The target is a DUF3846 domain-containing protein from Streptomyces.

Target sequence: MRIMTVTPTDVVYEVHSADATSLTTLQAECGGPVEAISLTADRVMWVHEDGKSLGQPFNRRATAALKAAGRAFPGDWIAGTAVITGRKGPETTSLTDEQLARTYQDLAIR

Starting nanobody sequence (both chains are numbered sequentially): EVQLVESGGGLVQAGGSLRLSCVASGITLSSNANAWYRQPPGNERDWVATIFLSATVYADSVKGRFTVSRDNAKNTLYLQMNSLEPEDTATYYCWDFAADIWGQGTLVTVSS

Backbone model:
């Protein structure tokens, strides 16, 4: 299983484990209870559900990915660490190589 | 010193083909996501294509006409451009995600 973590300090890394898509792993990576944001039909971004109210820092790469997916309203932004996973219907899935390539592109700051 | 050097640009007639190269030094391309971007005259820089491992993704405007590839032994990224259109006229840049650096670019001009 393979997911991607994006920190507000511009660190991007893959998490590889048998339980990478589990709620426990998502919460550990985001630092608490999480909420899901659909990026596309097959990719989801996970963030701390209270990140802004907890004062977590601006995540410029995660915000860029939100905007690249066309999911941002004006003034939307991402606080704290974000995790990106695959999705198939209601199921959270591992990222494929193609989904990773697209995700690296979405995270690129231009 | 980390460096990306693009080459292979030039003047080509519409419908023609061109192959761009990007040679990396100071970094290893095979462990990263690499991309091509282009900047048309007087416009913003646009994403063209990305390669990660064996997976490739393309902007809709170039899908089916352009192919990105990488030769890991030569530490070189390629862009094969076929069926070129005047709208493909731009300076083409190579990019490495991990180093977050750009080359100096190579100009492609497509005449009608």
């Amino acid at each position: 299983m393979r997911i991607m973590t994006v920190t507000p300090t511009d660190v991007v890394y893959e998490v590889h484990s048998a339980d990478a898509t589990s709620l426990t792993t998502l919460q550990a990576e985001c630092g608490g209870p999480v909420e899901a944001i659909s990026l596309t039909a097959d990719r989801v971004m996970w963030v701390h559900e209270d990140g802004k109210s907890l004062g977590q820092p601006f995540n410029r790469r995660a915000t860029a990915a939100l905007k690249a997916a066309g999911r941002a309203f004006p003034g939307d932004w991402i606080a704290g660490t974000a995790v990106i996973t695959g999705r198939k219907g209601p199921e959270t899935t591992s990222l494929t190589d193609e989904q990773l390539a697209r995700t690296y592109q979405d995270l690129a700051i231009r | 010193e980390v460096q990306l050097v693009e080459s292979g640009g030039g003047l080509v007639q519409a419908g023609g083909s061109l192959r761009l190269s990007c040679v990396a030094s100071g970094i290893t391309l095979s462990s990263n996501a690499n991309a091509w971007y282009r900047q048309p005259p007087g416009n913003e820089r646009d994403w063209v294509a990305t390669i990660f491992l064996s997976a490739t993704v393309y902007a809709d405007s170039v899908k089916g006409r352009f192919t990105v590839s990488r030769d890991n032994a030569k530490n070189t990224l390629y862009l094969q451009m076929n069926s070129l259109e005047p709208e493909d006229t731009a300076t083409y840049y190579c990019w490495d995600f991990a180093a977050d650096i750009w080359g100096q670019g190579t100009l492609v001009t497509v005449s009608s």

All structures and outcomes are computed by comparing predicted interfaces, and none is measured.

## Trial 1

In terms of binding the target, L53->Y (CDR2) with F97->Y (CDR3) presumably makes the binder far inferior to the incumbent, the starting design. Binder L53 rests against target D97, while binder F97 lies against target V12, Y104 and L107. The variant cannot be placed reliably, so its contacts are unknown. A hydroxyl may be unwelcome on that largely nonpolar patch, although the added bulk at position 53 could also be responsible.

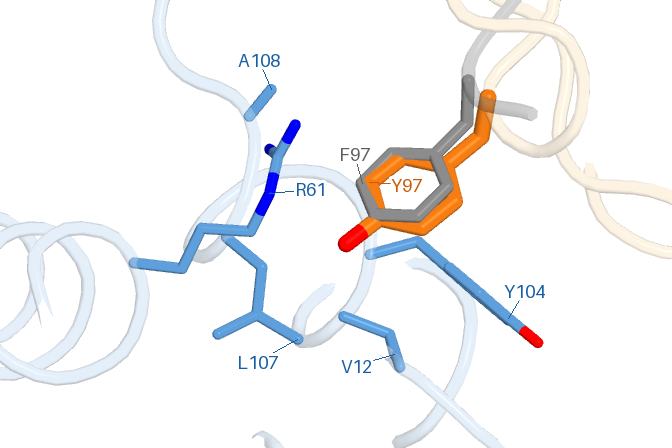
F97->Y near target V12, Y104 and L107, with the old side chain in gray, the new one in orange and target residues in blue. Here and below, any dashes link polar atoms that lie close in one sampled model; only those that persist from model to model count as bonds in the text.

## Trial 2

Our model suggests that T56->G (CDR2) with A98->T (CDR3) enhances recognition of the target. Neither position makes a persistent contact before or after. Nearby, binder T50 now presses against target Q105, and binder F97 reaches target A108. A subtle adjustment of the loops could explain this. Both replacements enter the incumbent.

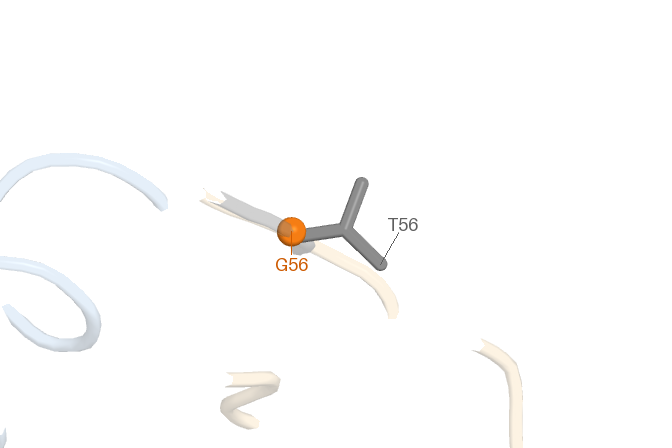
T56->G, with no target residue close enough to be drawn.

## Trial 3

The predicted affinity conferred by V57->D (CDR2) with F97->Y trails that of the incumbent by a wide margin. Binder V57 sits against A101 and R102 of a target helix, and the variant has no dependable binding geometry. Aspartate might in principle pair with the arginine, but it offers little nonpolar surface to the alanine. Its effect cannot be separated from that of the tyrosine.

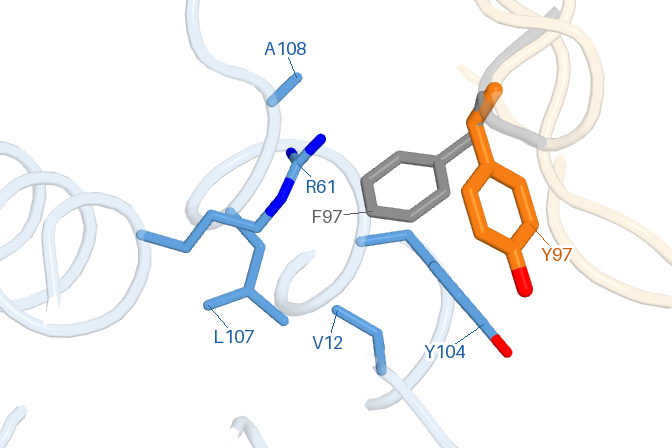
F97->Y laid onto the earlier design's pose, near target V12, Y104, L107 and A108.

## Trial 4

Under the L53->H and F97->D variant, interaction with the target is predicted to be strongly disfavoured. The leucine's contact with target D97 and the phenylalanine's nonpolar contacts give way to an uncertain arrangement. A short, charged aspartate is probably a poor substitute for a ring spanning target V12, Y104, L107 and A108.

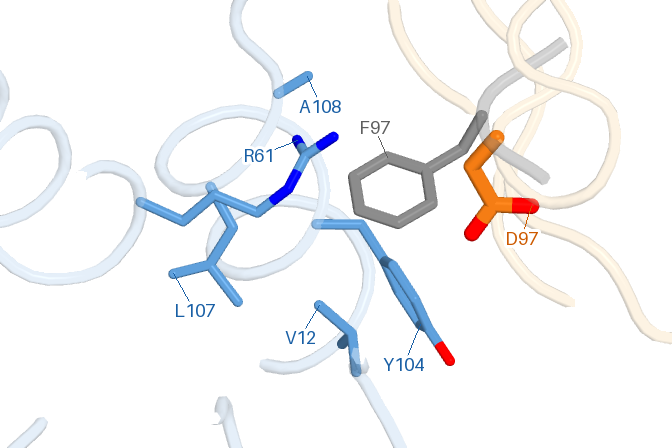
F97->D near target V12, Y104, L107 and A108.

## Trial 5

For target binding, the combination of L53->N, V57->D and F97->N presumably leaves the binder far inferior to the incumbent. Hydrophobic side chains facing target D97, A101 and the patch around Y104 all become polar, and the model cannot settle on a complex. Lost nonpolar burial is a plausible cause, though no single replacement can be blamed.

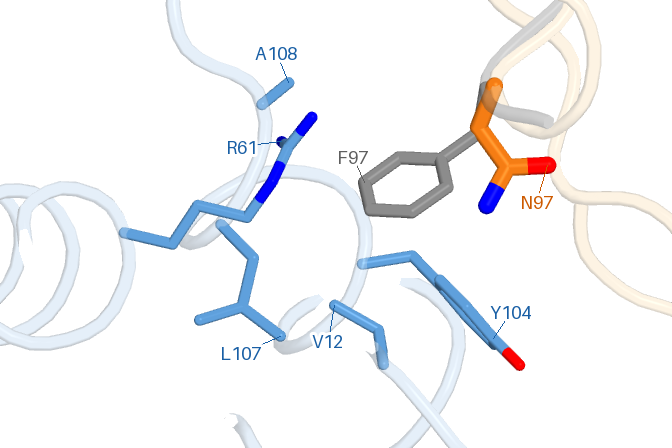
F97->N laid onto the earlier design's pose, near target V12, Y104, L107 and A108.

## Trial 6

Our model suggests that F97->E with D100->G, both in CDR3, severely hinders recognition of the target. In the incumbent, binder D100 forms a salt bridge with target R110, having paired with target R61 in the starting design. Glycine cannot form that bridge, and glutamate puts a charge where the aromatic ring lay. Either may explain why no reliable complex emerges.

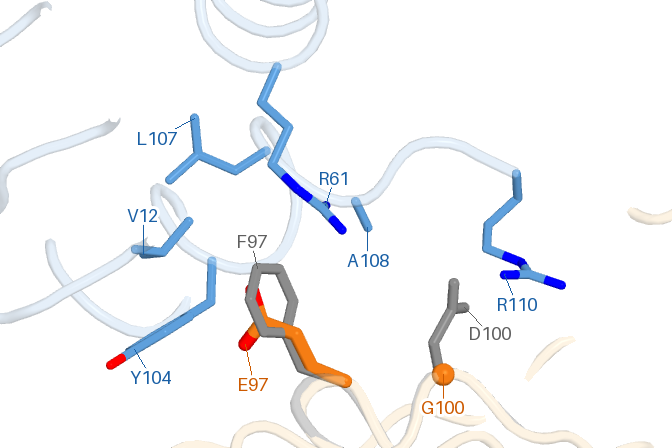
F97->E and D100->G laid onto the earlier design's pose, near target Y104, L107 and R110.

## Trial 7

The affinity expected from A55->Y (CDR2) with W95->E (CDR3) falls far below that of the incumbent. Binder A55 fits against target D97 and E98, and binder W95 covers target A108 and R110. The variant's placement is unresolved. Tyrosine may crowd a site that accommodates a methyl group, while glutamate, despite complementing arginine in charge, lacks the broad face of tryptophan.

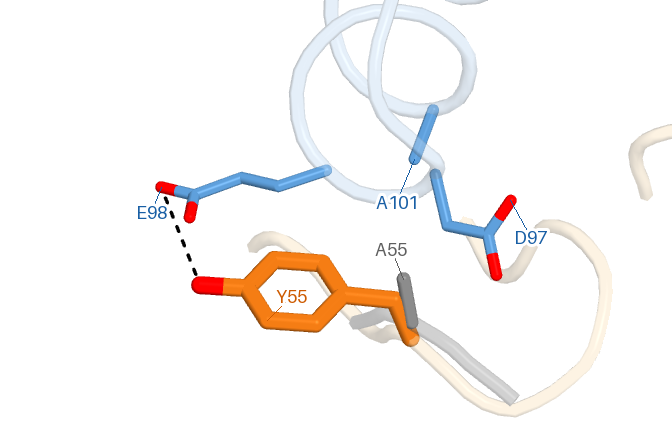
A55->Y near target D97, E98 and A101.

## Trial 8

Under the S30->E (CDR1) and V57->I (CDR2) variant, interaction with the target is predicted to be favoured. Binder position 30 has no lasting contact as either residue. Isoleucine retains valine's contacts with target A101 and R102, consistent with a site suited to branched aliphatic side chains. The unchanged contacts do not reveal which replacement helps, and both are carried forward.

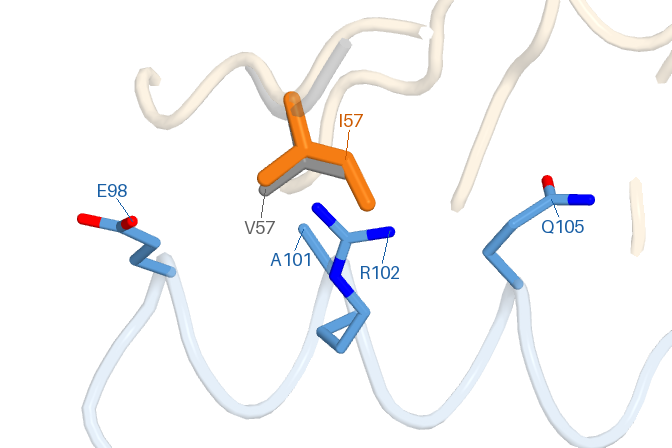
V57->I near target E98, A101, R102 and Q105.

## Trial 9

In terms of binding the target, S54->D (CDR2) with D100->Y presumably makes the binder much inferior to the incumbent. Binder S54 only grazes target D97, and an aspartate there could bring like charges together. Tyrosine meanwhile removes the charge that pairs with target R110. Both explanations remain inferences, since the variant yields no trustworthy structure of the complex.

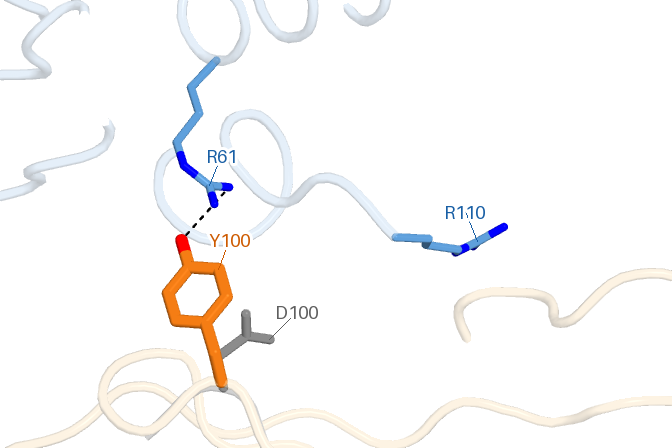
D100->Y near target R61 and R110.

## Trial 10

Our model suggests that I57->H with Y58->Q, both in CDR2, greatly hinders recognition of the target. Binder I57 lies against target A101 and R102, and binder Y58 brushes the same arginine. The new side chains cannot be located with confidence. A flat, polar histidine may fit the helix less well than isoleucine, and losing the tyrosine ring may also matter.

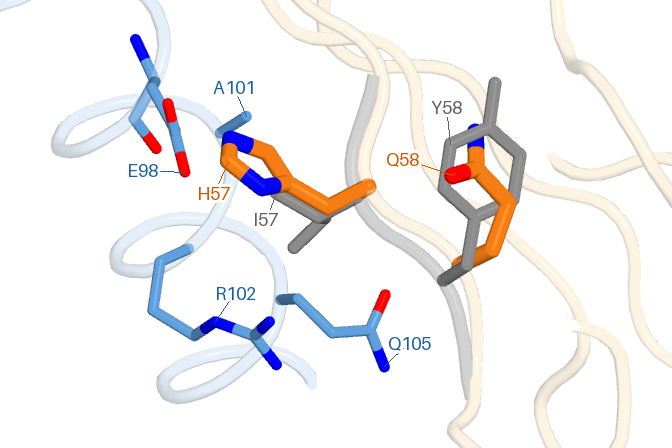
I57->H and Y58->Q laid onto the earlier design's pose, near target A101 and R102.

## Trial 11

The computed affinity conferred by F52->L (CDR2), F97->Y and D100->P trails far behind that of the incumbent. Binder F52 spans target L100, A101 and Y104, a surface that the smaller leucine may cover less fully. Proline removes the salt bridge to target R110 and constrains CDR3, while the ring at position 97 gains a hydroxyl. No credible binding mode is found, and these effects cannot be separated.

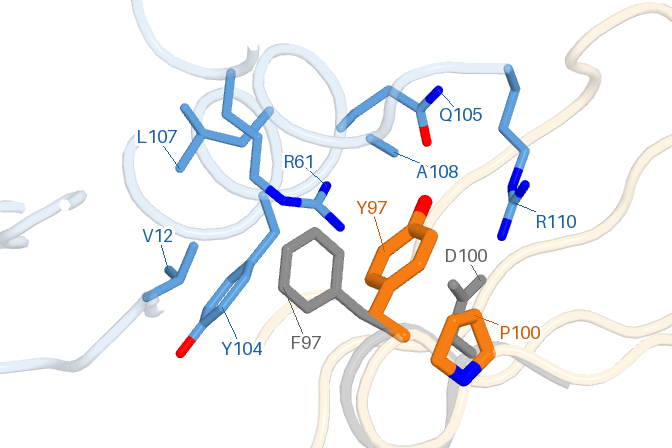
F97->Y and D100->P laid onto the earlier design's pose, near target Y104, L107 and R110.

## Trial 12

Under the A55->V and D100->A variant, interaction with the target is expected to be heavily disfavoured. The model again fails to position the binder. Valine adds branching close to target D97 and E98, and alanine cannot pair with target R110. Crowding, loss of the ion pair or both may be responsible.

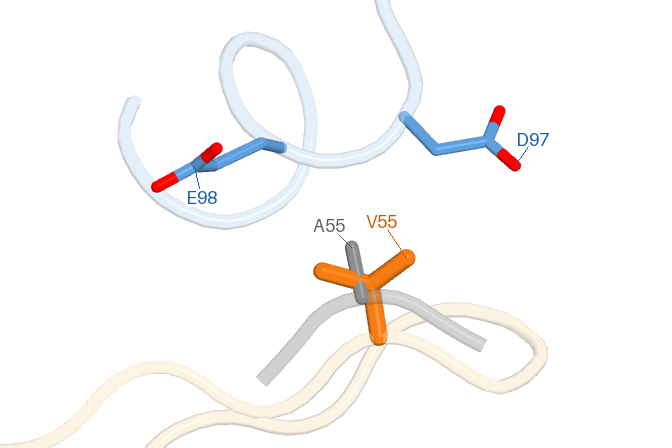
A55->V near target D97 and E98.

## Trial 13

As regards target binding, F52->R with I57->W presumably makes the binder far inferior to the incumbent. Both original residues contact the target helix around A101, and the variant has no well-defined orientation. Arginine brings charge to the nonpolar surface beside target L100 and Y104, and tryptophan may be too large for the site at target A101 and R102.

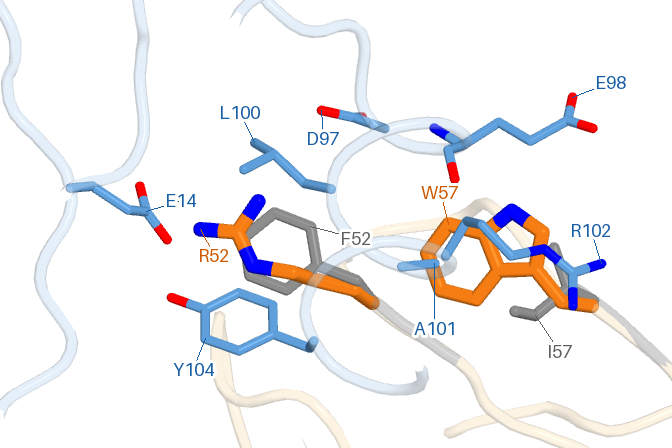
F52->R and I57->W laid onto the earlier design's pose, near target L100, A101, R102 and Y104.

## Trial 14

Our model suggests that L53->S with D100->L strongly hinders recognition of the target. Serine stays against target D97 and adds a hydrogen bond to it, but leucine loses the bridge to target R110 and finds no stable partner. Binder W95 leaves target A108, and binder F97 leaves target V12 and L107. New contacts from binder T50 to target A101 and binder F97 to target Q105 apparently do not compensate. The losses cluster in CDR3, suggesting that the salt bridge helps hold this loop in place.

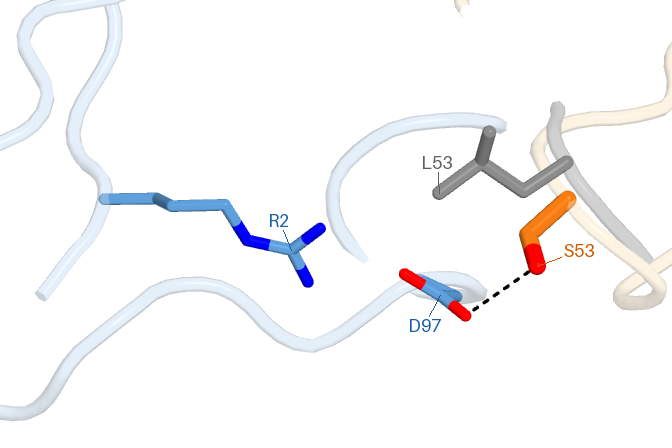
L53->S near target R2 and D97.

## Trial 15

The predicted affinity conferred by N32->R (CDR1), L53->G and I57->V exceeds that of the incumbent. Binder position 32 makes no sustained contact either way, and valine keeps the contacts with target A101 and R102. Glycine only skims target D97, while neighbouring binder F52 now reaches E14 on a target strand. Removing the leucine side chain may let CDR2 settle closer, although this trial does not isolate that effect. All three replacements are kept.

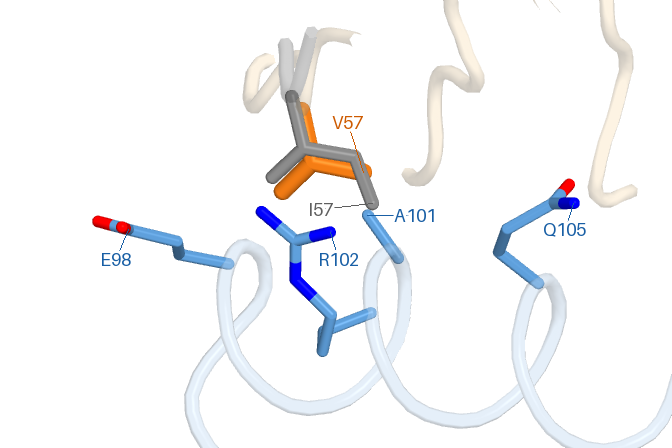
I57->V near target E98, A101, R102 and Q105.

## Trial 16

Under the A33->M (CDR1), S54->D and F97->Y variant, interaction with the target is predicted to be strongly disfavoured. In the incumbent, binder A33 and F97 both meet target Y104, and the backbone of binder S54 hydrogen-bonds to target D97. The variant's contacts cannot be established. Methionine and tyrosine may crowd the space around target Y104, and the new aspartate may repel target D97.

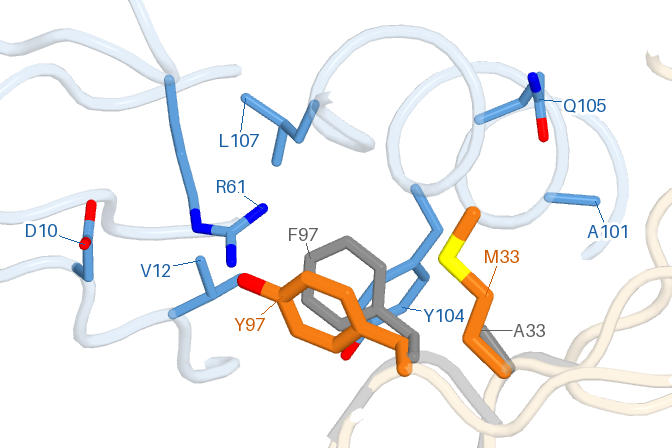
F97->Y and A33->M laid onto the earlier design's pose, near target V12, Y104 and L107.

## Trial 17

In terms of binding the target, S31->G (CDR1) with G53->L presumably makes the binder inferior to the incumbent. Binder position 31 has no regular partner in either form. Leucine regains its contact with target D97, but binder F52 loses both target E14 and D97. This mirrors trial 15 and supports the inference that leucine at position 53 impedes the neighbouring ring, though S31->G may contribute.

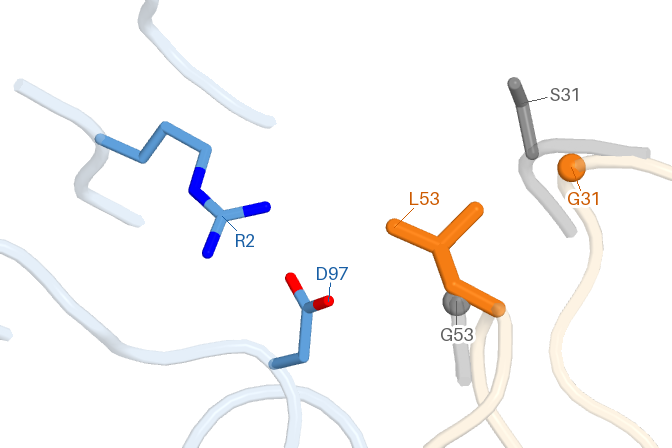
G53->L and S31->G, with target R2 and D97.

## Trial 18

Our model suggests that A55->R with F97->W greatly hinders recognition of the target, and it gives no dependable complex. Arginine could complement target D97 and E98 in charge, but it is much larger than the alanine it replaces. Tryptophan remains aromatic, yet may not fit the patch formed by target V12, Y104, L107 and A108.

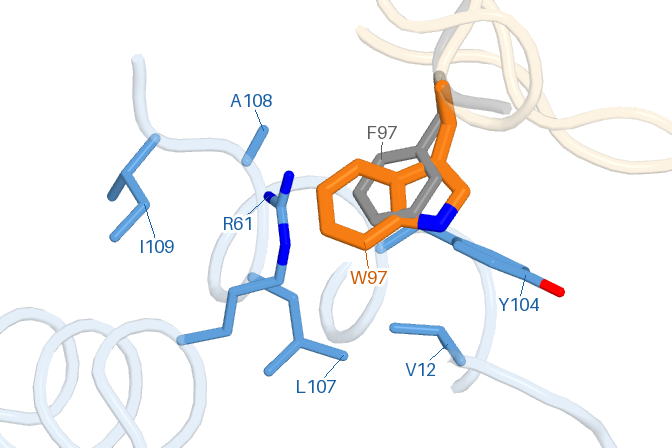
F97->W near target V12, Y104, L107 and A108.

## Resulting design and target preferences

The best design is that of trial 15, which has a confidently modelled interface and is predicted to bind far better than the start. It carries S30->E, N32->R, L53->G, T56->G and A98->T, with position 57 back at valine.

Final sequence: EVQLVESGGGLVQAGGSLRLSCVASGITLESRANAWYRQPPGNERDWVATIFGSAGVYADSVKGRFTVSRDNAKNTLYLQMNSLEPEDTATYYCWDFTADIWGQGTLVTVSS

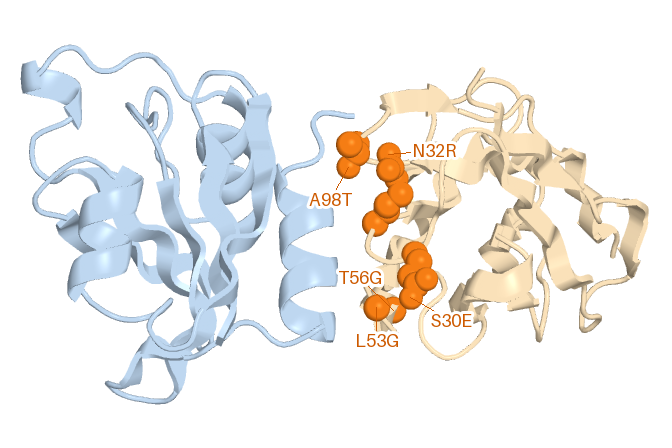
The whole final complex, with the target in pale blue, the binder in pale orange and side chains that differ from the start as orange spheres.

The predictions favour a binder that covers the target helix from D97 to L107 with aromatic and compact nonpolar side chains. Binder F52 covers target L100, A101 and Y104 and reaches E14 and D97, while binder F97 occupies the patch of V12, Y104, L107 and A108. Alanine fits at binder positions 33 and 55, and valine or isoleucine at 57. Glycine at 53 appears to leave room for F52.

Polar contacts complete the modelled interface. Binder Y37, W47 and T50 hydrogen-bond to target Q105, and the backbone of binder S54 to target D97. Target R110 pairs with binder D100 and is flanked by binder Y37, W95 and W102.

The predictions argue against replacing binder F52, W95 or F97, removing the acid at 100, enlarging 33 or 55, adding an acid at 54, or placing polar or bulky residues at 57. Because every trial combines replacements, these cautions are inferences, best supported at the repeatedly varied binder positions 97 and 100. The favoured changes lie at the edge of the interface or outside it, leaving its central side chains in place.